Scientist: The target is a LuxR family transcriptional regulator from Pseudomonadota: MKWLSSTLVAISLALAGPAYSEPIGHSGLIGKWAVDVSRLPIPAEVRPKSVSVTFAEAEGGRLFTRVEVVDPNGAVLYAESVAELNGTPVVVKGNLEADTAAVSMPAPGVLVMQLSRAGVPGSTRIYTVAADRKSMTETAANFGEDGRPVMRTHQFSRVQ

The starting design is a 63-residue minibinder: MKEEALAEMREEIRELMSRGSPGALVFIAYAFPGFFYLVLKEIKKEDPEEYEEIVSLLREYRS

Predicted structure:
Amino acid sequence: MKWLSSTLVAISLALAGPAYSEPIGHSGLIGKWAVDVSRLPIPAEVRPKSVSVTFAEAEGGRLFTRVEVVDPNGAVLYAESVAELNGTPVVVKGNLEADTAAVSMPAPGVLVMQLSRAGVPGSTRIYTVAADRKSMTETAANFGEDGRPVMRTHQFSRVQ
Amino acid sequence: MKEEALAEMREEIRELMSRGSPGALVFIAYAFPGFFYLVLKEIKKEDPEEYEEIVSLLREYRS
């Protein structure tokens, strides 16, 4: 009786683990995504050559994220992180907005990313994969001058 | 911590300005407005001439 109860609890935990209940690959998020930079509402001569985000699976059901911006002169700006999908803060490598990120997936095809730098709040970015898994919307929420709310929306297309 | 972060970001903006690289600055102001405008507010208090240089550059590229 006692050993059966312990075995059942252990089996239940193993079967219901986060890695088995909502794998990242089933969300349609995994892959490389790019913005059509010609649609950015900034003048053509100062547009980046490319803006991309890569999502990949990492060990332990974690999410690898790389954002890459190539500026008009070919210089590369980037941010990389590996995060659990439970909102635990992690270090962001690179030279973009943030040094810290927290990530969660509240629904299939929806990723929420909270960013900060040196304890100063940055943007919240919400990624929503379309039903066809070929497009993705980024909604970026931030505060601008004098605390005014600032929202940006970008359409990404799957590249890989 | 906040003051140090703002000082670091101010140096990053100065570096972009010194390189004559308006594309990167315009993109950062567009894509990451929260940090950018916090830094810009501090620059305005401490060095209004630097502030006016940055704002003038951004106005030149605003569409």

How does it sit?

Colleague: Structures and outcomes here are all computed, not measured in an assay. On the binder's second helix, Val26, Phe27 and Tyr30 meet a largely nonpolar target surface including Ile42, Val46 and Val51. Its third helix lies against target Val120 and Asn142, while its first reaches target Arg117.

Scientist: Call the best design so far the parent. The first trial puts glycine in place of binder Met1, which grazes target Ala118, and valine in place of Ser63, which has no lasting contact. Is predicted binding enhanced?

Colleague: No, it is predicted to be essentially unaltered, so the parent stays. Gly1 and Val63 only brush target Ala118 and Ile42, suggesting that the ends contribute little.

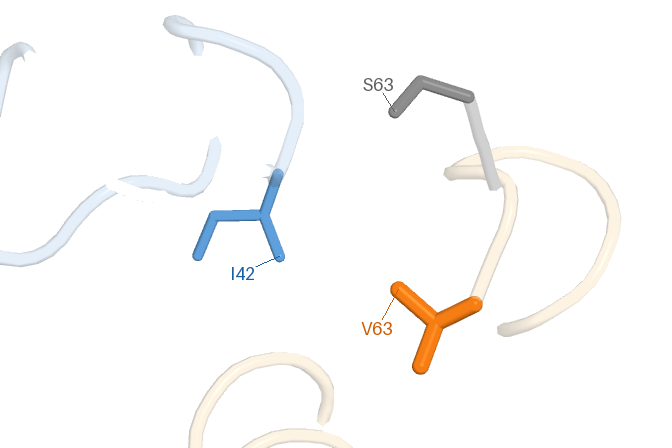
Valine in place of Ser63 near target Ile42, with the old binder overlaid on the new pose (old side chain gray, new orange, target residues blue). Each close-up shows one of several predicted models, with close polar atoms joined by dashes; only those that persist from model to model count as bonds in the text.

Scientist: Binder Phe35 touches target Glu97, Ser116, Arg117 and Val120 through Gly122. True or false: with isoleucine in its place, modelled binding is less tight.

Colleague: False; it is modelled as tighter, and this becomes the parent. Ile35 keeps target Arg117, Pro121 and Gly122. A compact, branched side chain probably fits these strands better than a ring.

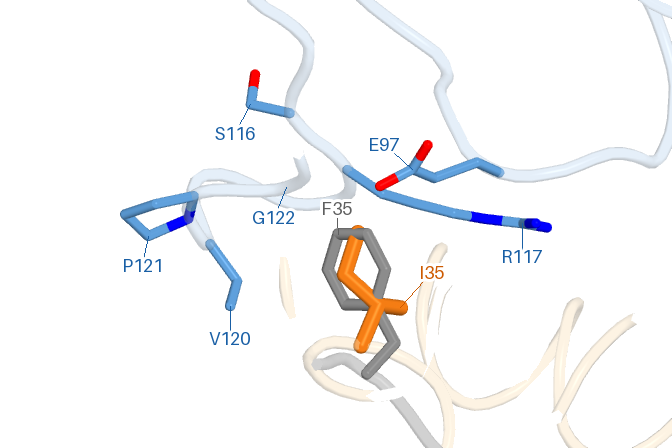
Isoleucine in place of Phe35, with target Arg117, Pro121 and Gly122.

Scientist: Next come isoleucine in place of Glu12, which forms a salt bridge with target Arg117, and serine in place of Phe32, which rests on target Leu96 and Glu97. True or false: the pair would favor binding.

Colleague: True in the prediction, and both carry forward. Ile12 meets target Asn95, and Ser32 retains target Glu97. A small polar residue may suit that acidic neighbor, but neither mutation is tested alone.

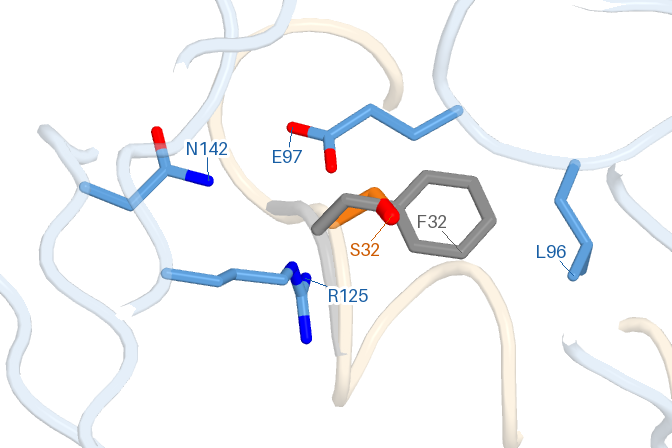
Serine in place of Phe32, with target Leu96 and Glu97.

Scientist: I only have budget for improvements. Does isoleucine in place of Ala24, with methionine in place of Ile35, qualify? Ala24 touches target Leu77; Ile35 now touches target Glu97, Arg117, Val120 and Gly122.

Colleague: It doesn't; predicted binding falls sharply. Ile24 meets target Pro48 and Asp71 instead, and Met35 keeps only target Arg117 and Val120. Binder Ile28 also leaves target Leu77, so added bulk may displace the second helix.

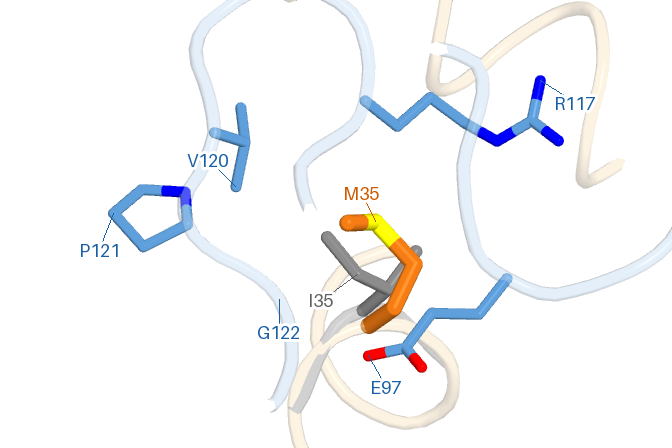
Methionine in place of Ile35, with target Arg117 and Val120.

Scientist: Binder Ile12 rests on target Asn95, and binder Arg19 grazes target Ala75. Is glutamine in place of Ile12, with lysine in place of Arg19, likely to strengthen binding?

Colleague: No, it is expected to weaken it greatly. Gln12 hydrogen-bonds to the backbone of target Asn95, Lys19 has no stable partner, and binder Glu8 loses a salt bridge to target Arg117. The new bond may not repay those losses.

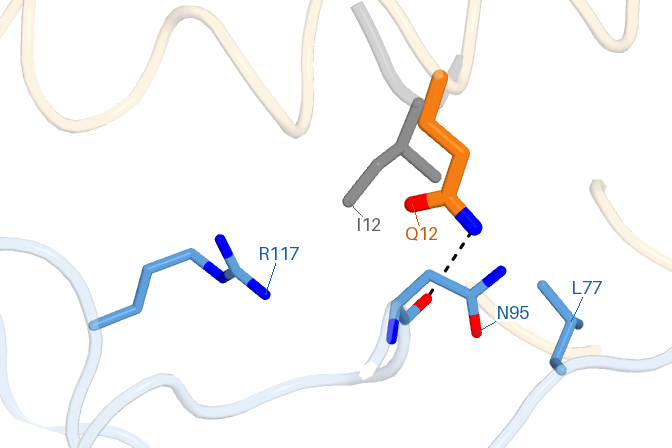
Glutamine in place of Ile12, with target Asn95 and Arg117.

Scientist: Binder Ala31 hydrogen-bonds through its backbone to target Arg125. Is computed binding enhanced by leucine in its place?

Colleague: No, computed binding is diminished. Leu31 keeps the bond and presses against target Leu96 and Arg125, but binder Val26 loses target Val46. The larger side chain may nudge the helix out of position.

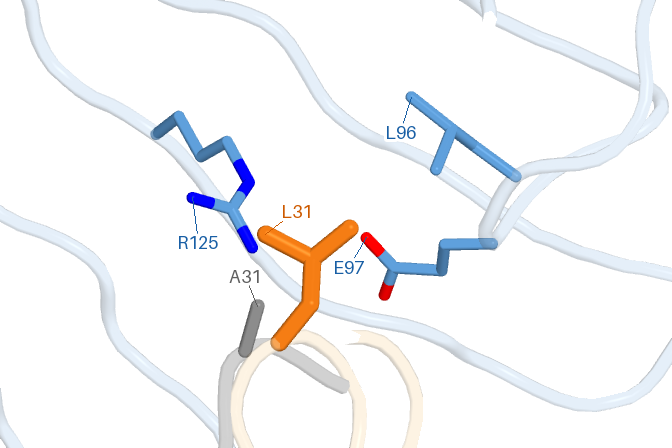
Leucine in place of Ala31, with target Leu96 and Arg125.

Scientist: True or false: tyrosine in place of Ala24, which sits against target Leu77, makes predicted binding less tight.

Colleague: True, it is predicted to be far less tight. No reliable pose emerges, so there are no contacts to interpret. Together with the isoleucine variant, this suggests little room at position 24.

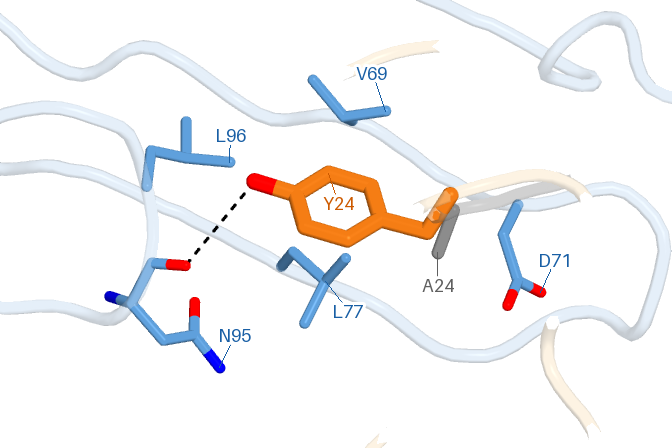
Tyrosine in place of Ala24, with target Asp71 and Leu77.

Scientist: Binder Ile35 contacts target Glu97, Arg117, Val120 and Gly122. True or false: restoring phenylalanine in its place would favor binding.

Colleague: False; the prediction strongly disfavors it. Phe35 holds only target Arg117 and Val120. Isoleucine beats the ring in two backgrounds, which suggests that shape matters more here than hydrophobic bulk.

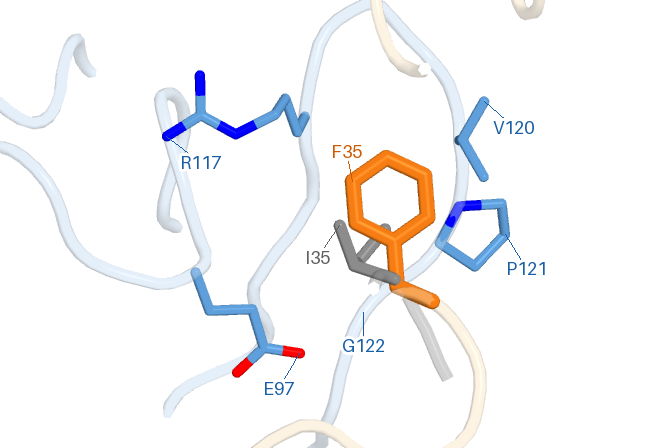
Phenylalanine in place of Ile35, with target Glu97, Arg117, Val120 and Gly122.

Scientist: Binder Tyr30 lies against target Pro41, Ile42, Arg152 and His154, hydrogen-bonding to the last two, and binder Pro33 touches target Asn142. Does asparagine in place of Tyr30, with leucine in place of Pro33, earn a place in my budget?

Colleague: It doesn't; predicted binding drops steeply, and the binder's placement becomes uncertain. Losing the well-embedded ring is a plausible cause, though replacing the proline that starts the third helix could also matter.

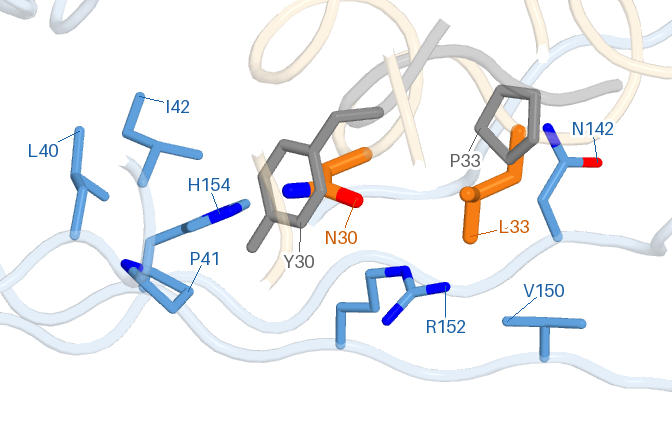
Asparagine in place of Tyr30 and leucine in place of Pro33, with target Ile42, Asn142 and His154.

Scientist: Binder Tyr61 leans on target Glu45 and Val46. Is phenylalanine in its place likely to strengthen binding?

Colleague: No, it is predicted to weaken it. Phe61 touches the same residues, so the contacts don't explain the loss. The hydroxyl may suit this partly polar edge.

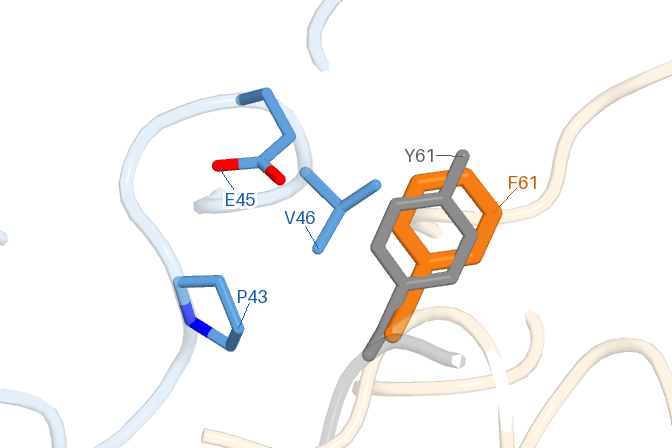
Phenylalanine in place of Tyr61, with target Pro43, Glu45 and Val46.

Scientist: Binder Pro22 touches target Val46, and binder Gly34 shares a backbone hydrogen bond with target Phe143. Is modelled binding enhanced by valine in place of Pro22 and tyrosine in place of Gly34?

Colleague: No, modelled binding is diminished. Tyr34 keeps the bond and adds packing against target Val120 and Phe143, while Val22 only skims target Val46. Losing proline may unsettle the start of the second helix, but the two effects aren't separated.

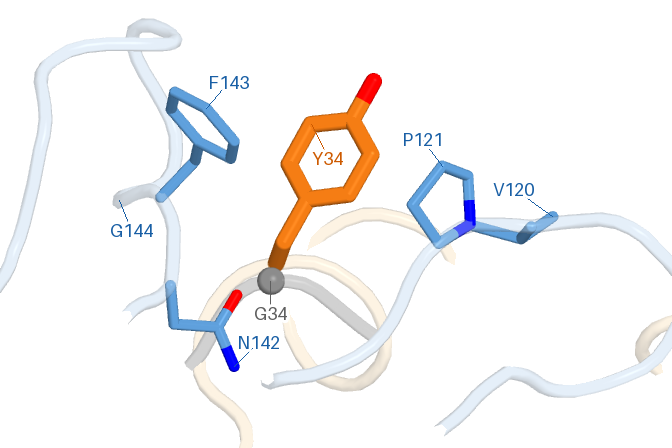
Tyrosine in place of Gly34, with target Val120 and Phe143.

Scientist: This trial puts arginine in place of Glu8, leucine in place of Ile12 and isoleucine in place of Val39. Glu8 pairs with target Arg117 near target Asp99, Ile12 touches target Asn95, and Val39 has no regular contact. True or false: predicted binding is less tight.

Colleague: True, it is predicted to be much less tight. Arg8 trades the salt bridge for a backbone hydrogen bond to target Arg117, Leu12 shifts to target Glu97 and Arg117, and Ile39 stays clear. The glutamine-12 variant also loses that bridge, hinting that it matters.

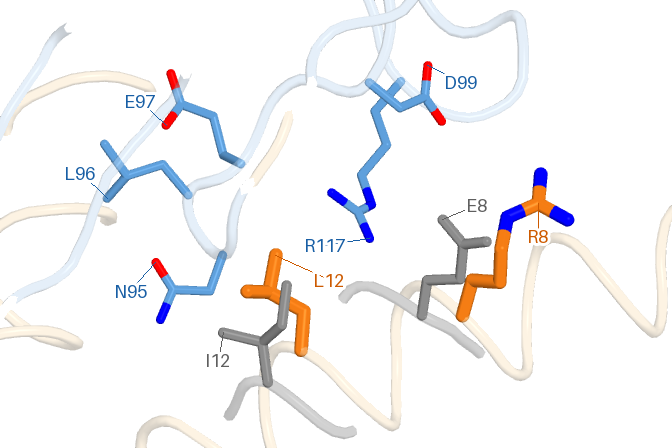
Leucine in place of Ile12 and arginine in place of Glu8, with target Asn95, Asp99 and Arg117.

Scientist: Now take histidine in place of Ser21, which brushes target Asp71 and Asn73, and tryptophan in place of Tyr30, which bonds to target Arg152 and His154. True or false: these would favor binding.

Colleague: False; they are predicted to disfavor it. His21 hydrogen-bonds to target Asp71 and touches target Asn73 and Ala75. Trp30 adds target Leu40 but loses the hydrogen bond to target His154, which may outweigh the extra packing.

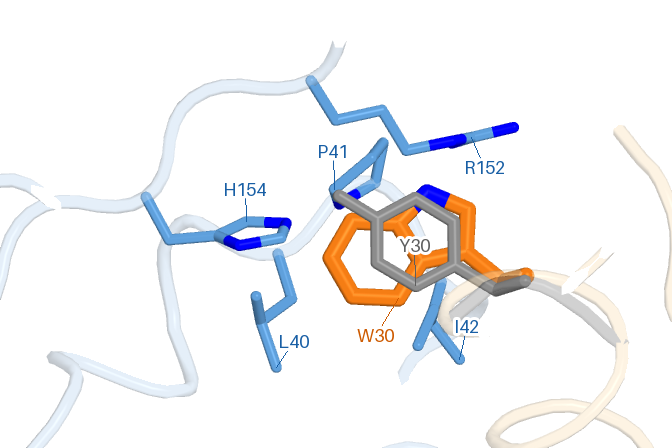
Tryptophan in place of Tyr30, with target Leu40, Arg152 and His154.

Scientist: Binder Ser32 touches target Glu97, and binder Gly34 bonds to target Phe143. Does aspartate in place of Ser32, with tyrosine in place of Gly34, qualify for my budget?

Colleague: It doesn't; computed binding goes down. Asp32 gains hydrogen bonds to target Ser123 and Asn142 but puts negative charge beside target Glu97. Tyr34 touches target Val120 and lacks the backbone bond. Either the repulsion or that loss could be responsible.

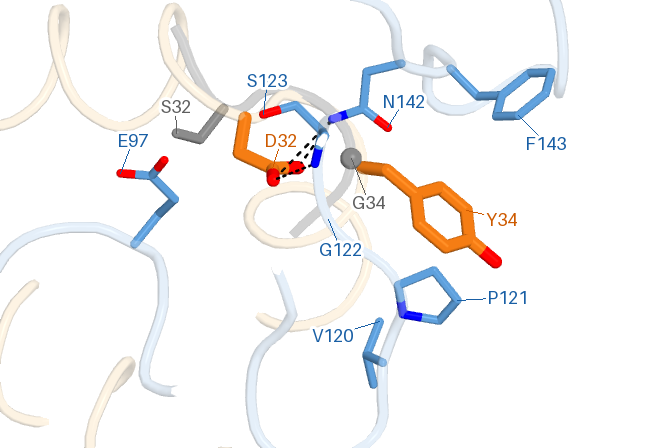
Aspartate in place of Ser32 and tyrosine in place of Gly34, with target Glu97, Val120 and Phe143.

Scientist: Is lysine in place of Tyr30, the ring nestled among target Pro41, Ile42, Arg152 and His154, likely to strengthen binding?

Colleague: No, predicted binding is far weaker, with no dependable pose. A flexible cation probably replaces neither the ring's packing nor its hydroxyl, and target Arg152 may repel it.

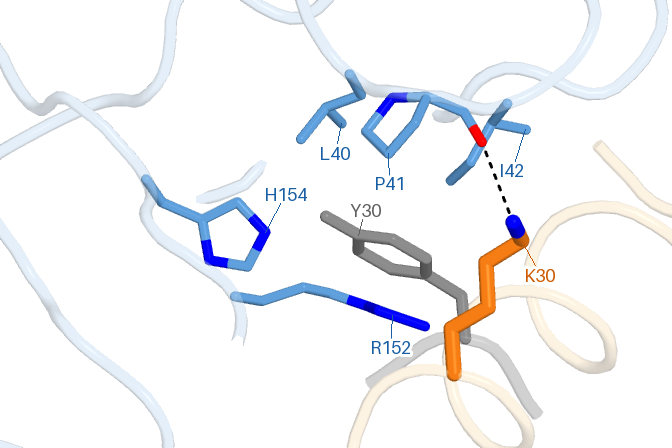
Lysine in place of Tyr30, with target Ile42, Arg152 and His154.

Scientist: Binder Lys2 now has no persistent contact, and binder Leu16 just reaches target Leu77. Is predicted binding enhanced by glutamine in place of Lys2 and alanine in place of Leu16?

Colleague: No, it is predicted to be greatly diminished. Gln2 meets target Val120, binder Ile35 loses it, and Ala16 falls out of contact. These small changes hardly explain the drop; perhaps Leu16 supports the binder's own fold.

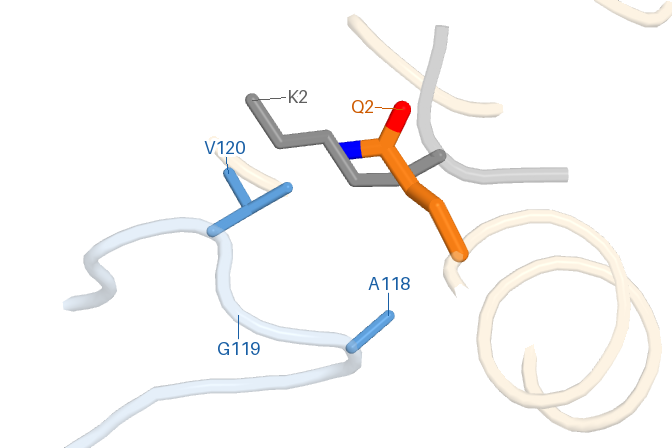
Glutamine in place of Lys2, with target Ala118, Gly119 and Val120.

Scientist: Consider tyrosine in place of Gly34, alanine in place of Val39 and valine in place of Ser63. Only Gly34 has a steady partner, target Phe143. True or false: modelled binding is less tight.

Colleague: False; it is modelled as tighter, and all three enter the parent. Tyr34 keeps the backbone bond and lies against target Val120 and Phe143, while Ala39 and Val63 stay off the interface. Tyr34 makes those same contacts in the losing variant with Val22, so its companions appear to matter, and no single mutation earns the credit.

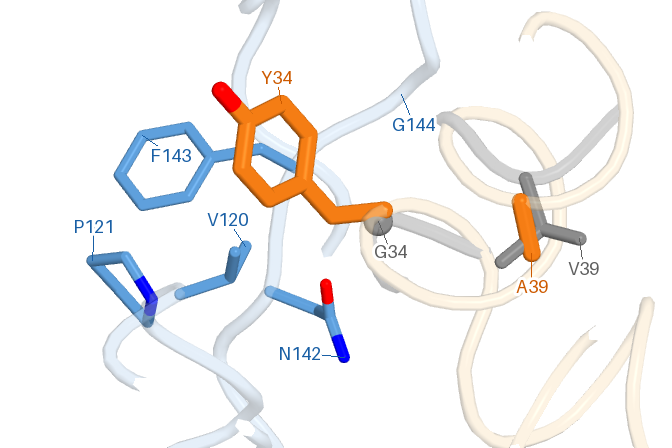
Tyrosine in place of Gly34 and alanine in place of Val39, with target Val120 and Phe143.

Scientist: Binder Ser21 skims target Asp71, Asn73 and Ala75, and binder Ile28 touches target Leu77. True or false: histidine in place of Ser21, with leucine in place of Ile28, would favor binding.

Colleague: True by prediction, and both are kept. His21 settles against target Asn73 and Ala75, Leu28 spans target Leu77 and Leu96, and binder Leu16 closes onto target Leu77. Fuller packing around this patch probably helps, though the shares are unknown.

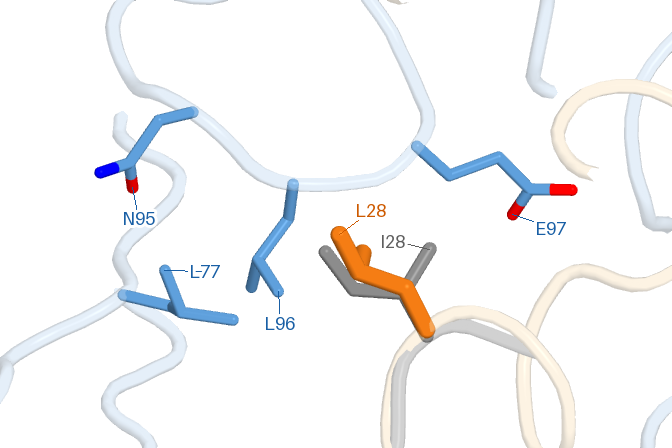
Leucine in place of Ile28, with target Leu77 and Leu96.

Scientist: Which design is best overall?

Colleague: That last one, predicted to bind far better than the start: MKEEALAEMREIIRELMSRGHPGALVFLAYASPYIFYLALKEIKKEDPEEYEEIVSLLREYRV

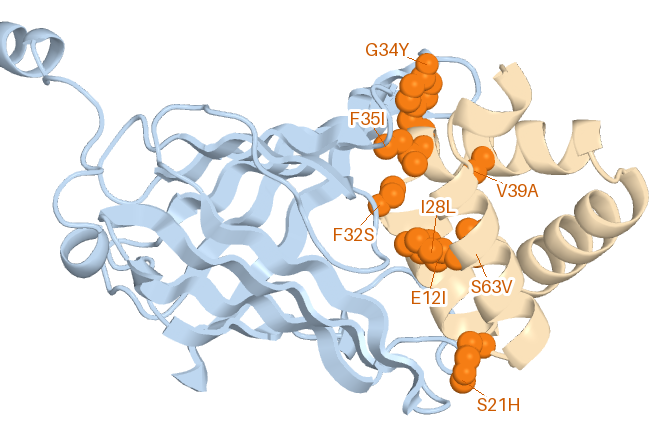
The final complex, with the target pale blue, the binder pale orange and side chains that differ from the start as orange spheres.

Scientist: So what does this target want from a binder?

Colleague: The predictions favor a second helix with nonpolar Val26, Phe27 and Leu28 against the target's hydrophobic surface, small alanines at 24 and 31, and Tyr30 offering both a ring and a hydrogen bond to target His154. On the third helix, they favor branched Ile35 against target Arg117 and Gly122, and a backbone bond from position 34 to target Phe143. At binder position 61, tyrosine is preferred to phenylalanine.

With less certainty, because the mutations come in groups, they favor binder Glu8 paired with target Arg117, nonpolar Ile12 and Leu16, histidine at 21 and a small, neutral residue at 32. They disfavor bulk at 24 or 31, phenylalanine at 35 and every tested replacement of Tyr30, and probably also like charges placed beside target Glu97 or Arg117.